# Designing a minibinder for a cupin domain

The target is a cupin type-2 domain-containing protein from Dactylosporangium, possibly just one domain of it.

Target sequence: MGRGPNRPVGDVDVFRWDDYEGVTALPFRAMWYQVPAGGQSPEDEHPELELSIVVQGDAAVSIDGREPVDVRTGDAFLLESGERHVVHNRRPDEPLVVFSAYWHDPSEVQHG

The site is a largely hydrophobic face of beta strands, bordered by loops. An 87-residue minibinder covers it with three helices and a short strand.

Starting binder: KRLRIFKVNRKAVKLLRRYYERLENEDNSPEALERAKVVVNYIVYQILKETFPDEDEEFRALIESLDEADEDYRRKYPELYAELESQ

Structure prediction before any mutation:
């Protein structure tokens, strides 16, 4: 994974598009992330909405501690503001590759 | 509350994976990144416009920005869009 800087979060490799020349002109922020075979992301939550696209592999997503829901290559899933989420890699033999676009809900933006 | 899941255009997913692989090999050329932006914009725009009503204020500004970019990208990259939208 030699494309821009890897900024891992736990065992998850994360490559943020803000680190690439020219990509910051998109109306959302974005990242690739990769969950190792048989692994999972740390639990995370954030105010941004996140639309995540499964590009390779088989995932299961747990929201607020509820039963994980299967999501496979060719699916996208929406994480709403403040939802606690864990992304599991269901494959024991390959990394899970996800592309995520995320943005602030305009109705909830804090003015500073 | 149930996780919302959407089907993504299969050709768009394949292209996005291909661009991930190109970027993995340190091909950070402006052209490779631009094509990846086109595909990402296409995916996000298709999902949001099909899923959320035009009146939904939470997504209005984002959808408008994506729509503007989509119009521009269709003019600039007609062969890519033909591939994305082929049967």
């Amino acid at each position: 994974m030699g494309r821009g800087p890897n900024r891992p979060v736990g065992d998850v490799d994360v490559f943020r598009w803000d680190d690439y020349e020219g990509v910051t002109a998109l109306p959302f922020r974005a990242m690739w992330y990769q969950v190792p075979a048989g692994g999972q992301s740390p639990e995370d939550e954030h105010p941004e909405l996140e639309l995540s696209i499964v590009v390779q592999g088989d995932a299961a997503v747990s929201i607020d501690g509820r039963e994980p829901v299967d999501v496979r290559t060719g699916d996208a899933f929406l994480l709403e503001s403040g939802e606690r989420h864990v992304v599991h890699n269901r494959r024991p033999d390959e990394p899970l590759v996800v592309f995520s676009a995320y943005w602030h809900d305009p109705s909830e933006v804090q003015h500073g | 509350k149930r996780l919302r899941i959407f089907k993504v255009n299969r050709k768009a997913v394949k292209l996005l994976r291909r661009y991930y692989e190109r970027l993995e090999n340190e091909d950070n050329s402006p052209e490779a990144l631009e094509r990846a932006k086109v595909v990402v914009n296409y995916i996000v725009y298709q999902i949001l416009k099909e899923t959320f009503p035009d009146e939904d204020e939470e997504f209005r500004a984002l959808i408008e920005s994506l729509d503007e970019a989509d119009e521009d990208y269709r003019r600039k990259y007609p062969e890519l869009y033909a591939e994305l939208e082929s049967q």

All structures and outcomes here are computed, so every effect on binding is a prediction. Each round alters binder residues in the working design, the best one so far.

## Round 1

Is the K1Q, V8Q, V13N variant a poorer binder than the starting design?

Prediction: Yes, much poorer. Binder V8, just past the strand, makes a backbone hydrogen bond with target G74 and packs against G74, D75 and A76. Glutamine only grazes this edge. Binder Q1 loses the hydrogen bond to target R66, while N13 still meets target G74. Loosened strand pairing may explain the drop, though the three changes are not separated.

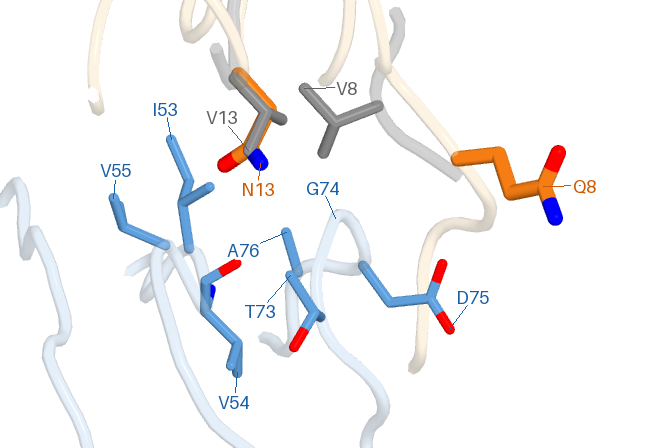
V8Q and V13N near target G74, D75 and A76, with old side chains gray, new ones orange and target residues blue. Here and below, any dashes link polar atoms that lie close in one sampled model; the text follows the consensus of the predictions, so the two can differ.

## Round 2

What happens to binding with L3A and I43F?

Prediction: It likely goes down. Binder L3 nestles among target V61, I63, V69 and F77, whereas alanine reaches only I63. In helix 2, phenylalanine keeps little of isoleucine's contact with target I53. Either loss of hydrophobic packing could be responsible.

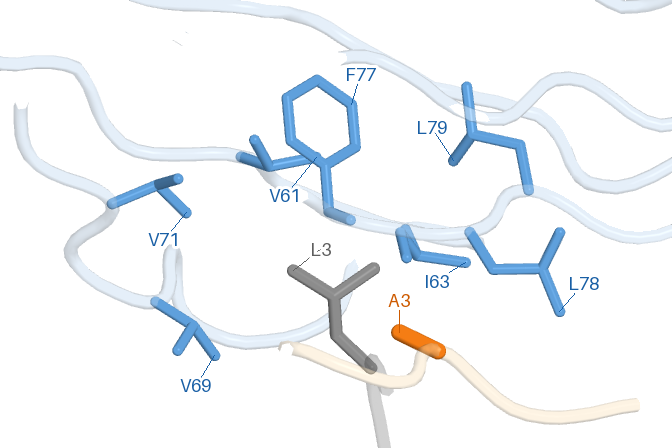
L3A beside target V61, I63, V69 and F77.

## Round 3

Is binding gained or reduced with L23F and N28L?

Prediction: Gained, and both changes enter the working design. In helix 1, binder L23 touches only target R3. Phenylalanine adds target F15, Y20 and W32, an aromatic cluster that plausibly suits a ring. Binder L28, in a loop, merely brushes target M1, but its share of the gain is unknown.

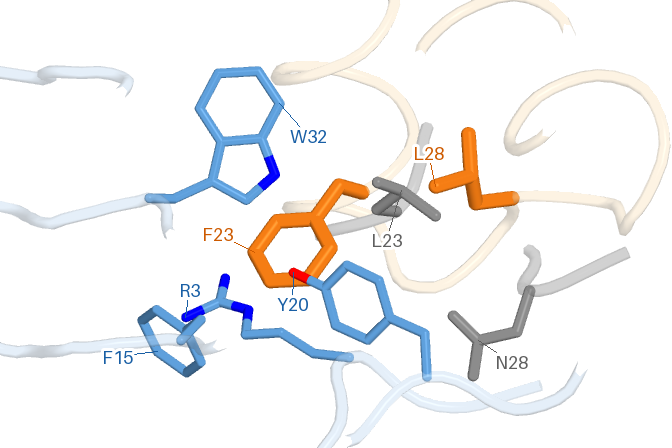
L23F and N28L, with target R3, F15, Y20 and W32.

## Round 4

Would K1F and L48R leave the binder holding the target any differently?

Prediction: Yes, more weakly. Binder F1 gives up the backbone hydrogen bond to target R66. In helix 2, L48 packs against target W103, while arginine finds no lasting partner. Trading that hydrophobic contact for a charge may be the cost.

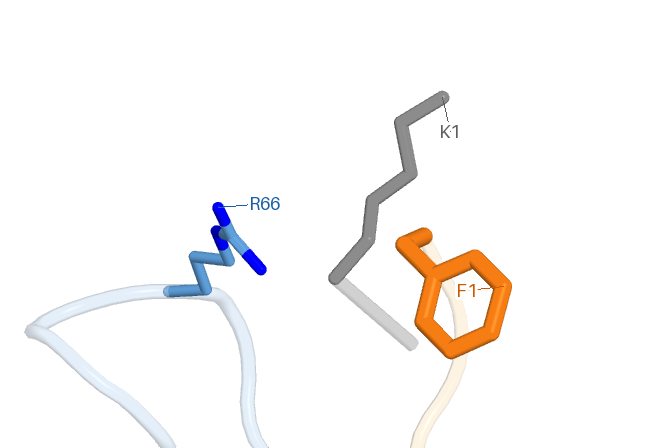
K1F near target R66.

## Round 5

Is the K1S, L33F variant a poorer binder than the working design?

Prediction: No, a better one, and both changes are kept. Binder S1 preserves the backbone hydrogen bond to target R66. In helix 2, F33 retains leucine's contacts with target Y20 and V23 and adds W17, so broader aromatic packing may contribute.

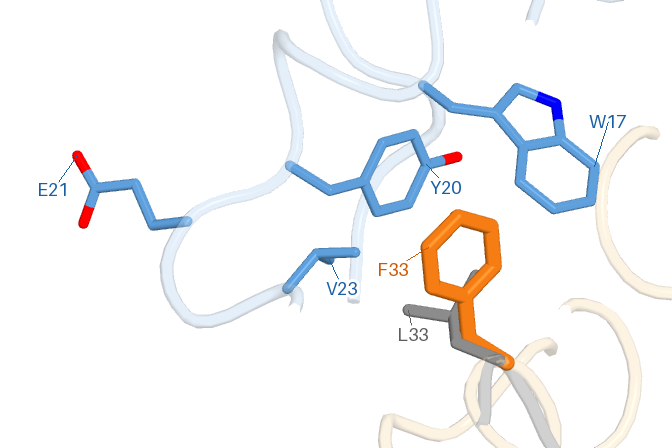
L33F beside target W17, Y20 and V23.

## Round 6

What happens to binding with V13L, E58R and L62I?

Prediction: It likely goes up, and all three carry forward. Binder E58 sits in a loop near the similarly negative target D105, whereas arginine forms a salt bridge with target E80. Relief of repulsion is a plausible contributor. Binder L13 still meets target G74, and I62 still meets target P27 and W103.

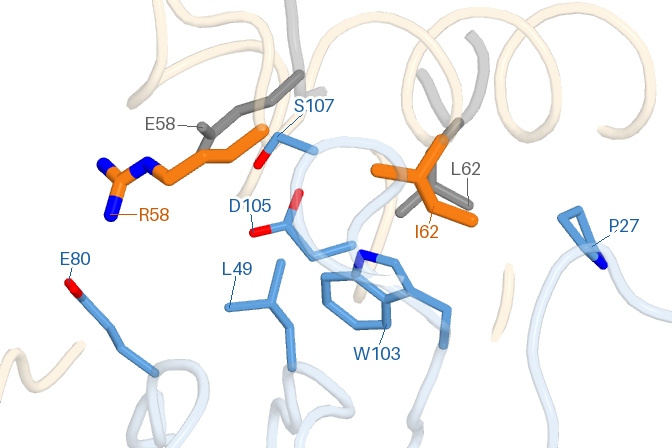
E58R and L62I, with target P27, E80, W103 and D105.

## Round 7

Is binding gained or reduced with K37M and R58T?

Prediction: Neither, so the working design stands. Binder M37, in helix 2, loses lysine's hydrogen bond to the target T24 backbone but still packs against W17 and L26. Binder T58 gives up the salt bridge to target E80, suggesting that avoiding a negative charge here matters more than supplying a positive one.

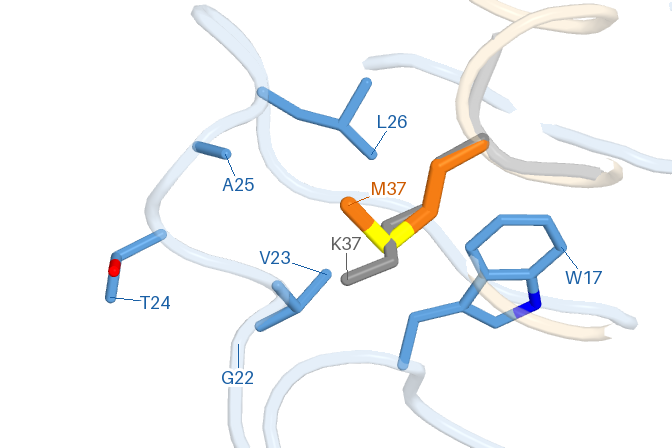
K37M near target W17, V23, T24 and L26.

## Round 8

Would I47V, S65A and Y73W make any difference to binding?

Prediction: Essentially none, and they are set aside. The smaller binder V47 and A65 keep their contacts with target L51 and P27, respectively. In helix 3, W73 rests against target T24 and L26, which tyrosine only skims, yet the added packing brings no net gain.

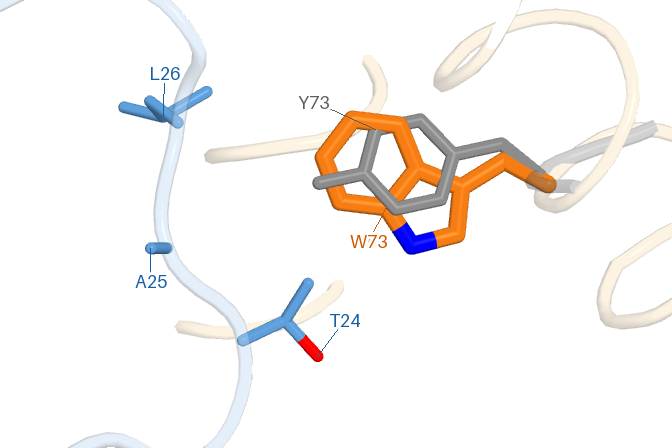
Y73W beside target T24, A25 and L26.

## Round 9

Is the S1L, K7R variant a poorer binder than the working design?

Prediction: No, an equivalent one, and it is not adopted. On the binder strand, arginine preserves lysine's salt bridge with target D75. Binder S1 by now hardly touches target R66, so leucine has little to lose by making no stable contact.

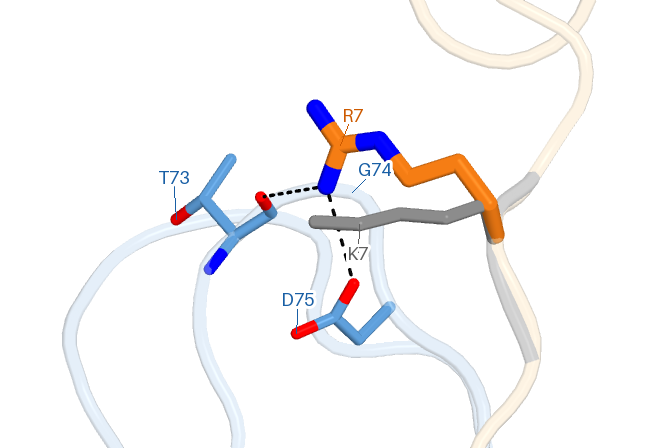
K7R beside target D75.

## Round 10

What happens to binding with R17K, S29T and V40A?

Prediction: It likely stays put, as does the working design. Binder K17 still packs against target V55, and position 29 stays marginal to target M1. In helix 2, A40 loses valine's contact with target L26 but keeps W17, F28 and F99, which apparently suffices.

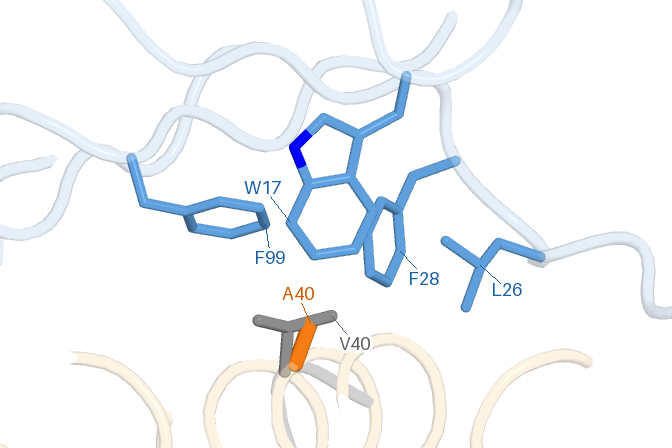
V40A among target W17, L26, F28 and F99.

## Round 11

Is binding gained or reduced with I5L and L13F?

Prediction: Neither, and neither change is kept. On the strand, binder L5 holds target V71 and exchanges D75 for F77. In helix 1, F13 extends beyond target G74 to I53, V55 and T73. The contacts do not explain why this wider reach yields nothing.

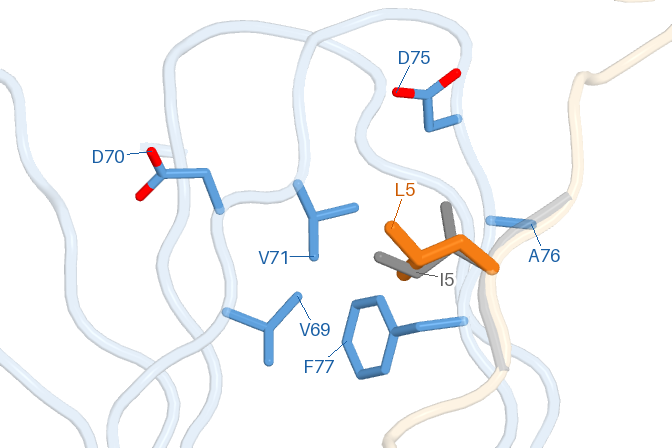
I5L near target V71, D75 and F77.

## Round 12

Would I5L, F23Q and F59L make the binder hold any differently?

Prediction: No, essentially no differently, so they are dropped. Binder Q23 loses the ring's contact with target F15 but hydrogen-bonds to W32 and the G2 backbone, perhaps compensating. Binder L5 keeps target V71. In the loop, L59 retains little of phenylalanine's packing against target L49, L78 and W103.

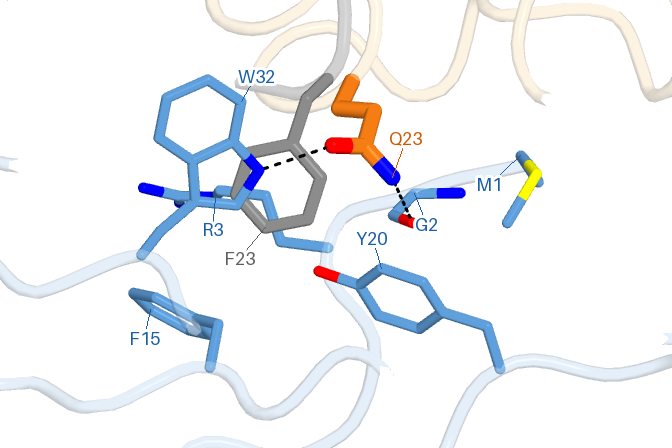
F23Q with target G2, R3, F15, Y20 and W32.

## Round 13

Is the R4F, R17F variant a poorer binder than the working design?

Prediction: No, an equivalent one, and it is left aside. Binder F4 keeps the backbone hydrogen bond with target L78 and adds packing there. Binder F17 meets target V55 as arginine does. Neither position appears to need its charge.

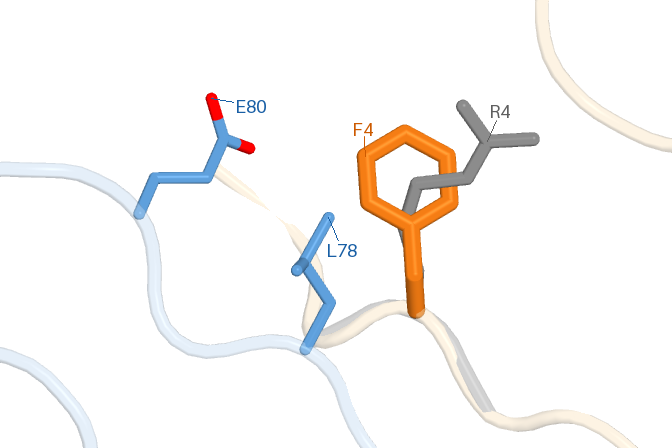
R4F beside target L78 and E80.

## Round 14

What happens to binding with F6H, E24A and F33Q?

Prediction: It likely falls sharply. On the strand, binder H6 keeps the backbone bond to target A76 but loses phenylalanine's packing against L51 and A76. Binder A24 forfeits a salt bridge to target R3 and a hydrogen bond to Q34. Binder Q33 keeps target Y20 but loses M1 and W17. Making two hydrophobic anchors polar may be costly, though no single change is isolated.

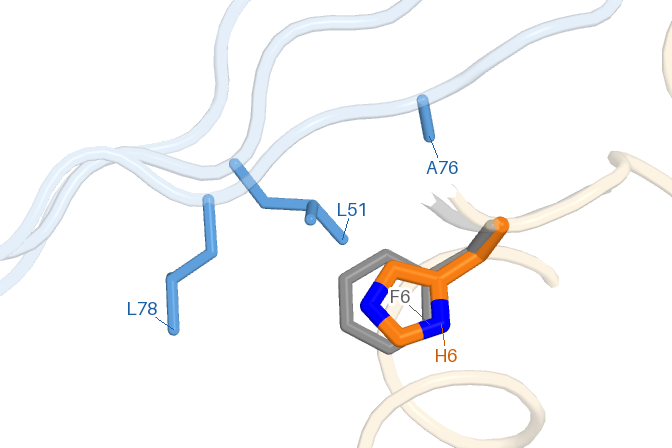
F6H near target L51, A76 and L78.

## Round 15

Is binding gained or reduced with F23D and L66F?

Prediction: Greatly reduced. Binder D23 loses all lasting target contact, including the aromatic cluster. In helix 3, F66 meets target P27 and F28 as leucine does. A negative charge is probably ill suited to the cluster, although the larger residue at 66 could also contribute.

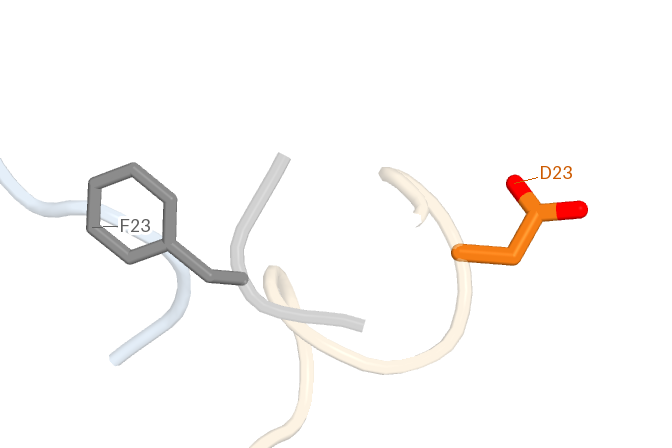
F23D, with the old binder laid onto the new pose and no target residue close enough to draw.

## Round 16

Would F59I and S65Y alter how the binder holds the target?

Prediction: No, not appreciably, and they are not retained. Binder I59 loses target L78 and only brushes L49 and W103, while Y65 keeps serine's contact with target P27. As in round 12, the ring at 59 seems dispensable.

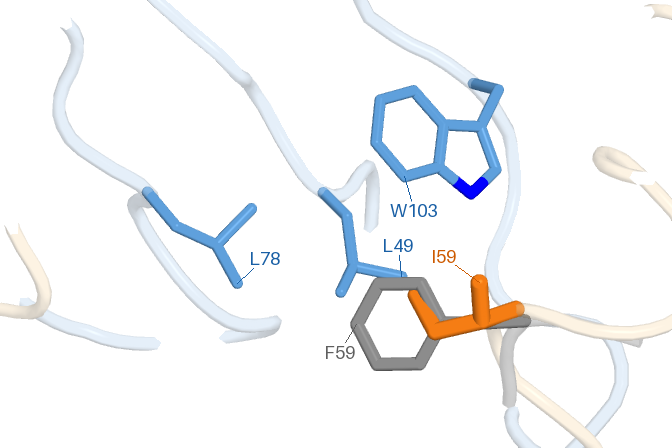
F59I near target L49, L78 and W103.

## Round 17

Is the F23A, F33Y, E34Q variant a poorer binder than the working design?

Prediction: No, an equivalent one, so the working design remains. Binder A23 touches only target R3. Binder Y33 keeps the ring's packing, adds target V23 and hydrogen-bonds to the D18 backbone. Its neighbor Q34 retains glutamate's hydrogen bonds to target T24 and adds packing. These gains may offset the lost ring at 23.

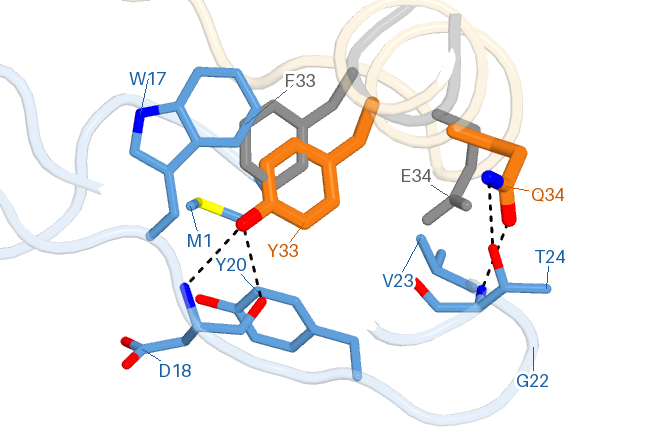
F33Y and E34Q, with target W17, D18, Y20, V23 and T24.

## The best design and what the target wants

The best design comes from round 6 and carries K1S, V13L, L23F, N28L, L33F, E58R and L62I. It is predicted to bind far better than the start, with a confidently modeled interface.

Final sequence: SRLRIFKVNRKALKLLRRYYERFENEDLSPEAFERAKVVVNYIVYQILKETFPDEDERFRAIIESLDEADEDYRRKYPELYAELESQ

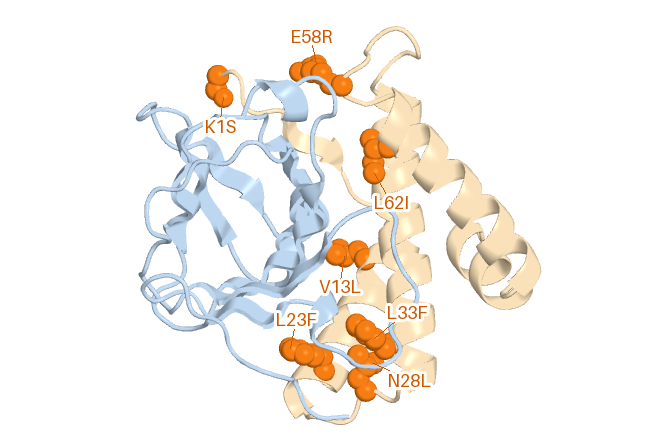
The final complex, with the target pale blue, the binder pale orange and side chains that differ from the start as orange spheres.

The predictions favor a binder strand paired with target G74, A76 and L78, flanked by hydrophobic side chains at binder positions 3, 5, 6 and 8, with a positive residue at 7 facing target D75. They also favor hydrophobic helix residues, with binder I43 against target I53 and L48 against target W103.

An aromatic ring at binder 33 suits target W17 and Y20. Phenylalanine at binder 23 suits the neighboring aromatic cluster, although glutamine and alanine are tolerated alongside other changes. Near target E80 and D105, binder 58 is best kept positive or neutral.

Predicted losses accompany polar replacements at binder 6, 8 and 33, charges at 23 and 48, and shrinking 3 while enlarging 43. Each comes from a combined change, so these cautions are inferences. Extra bulk at binder 13, 65 or 73 brings no predicted gain in the combinations tried.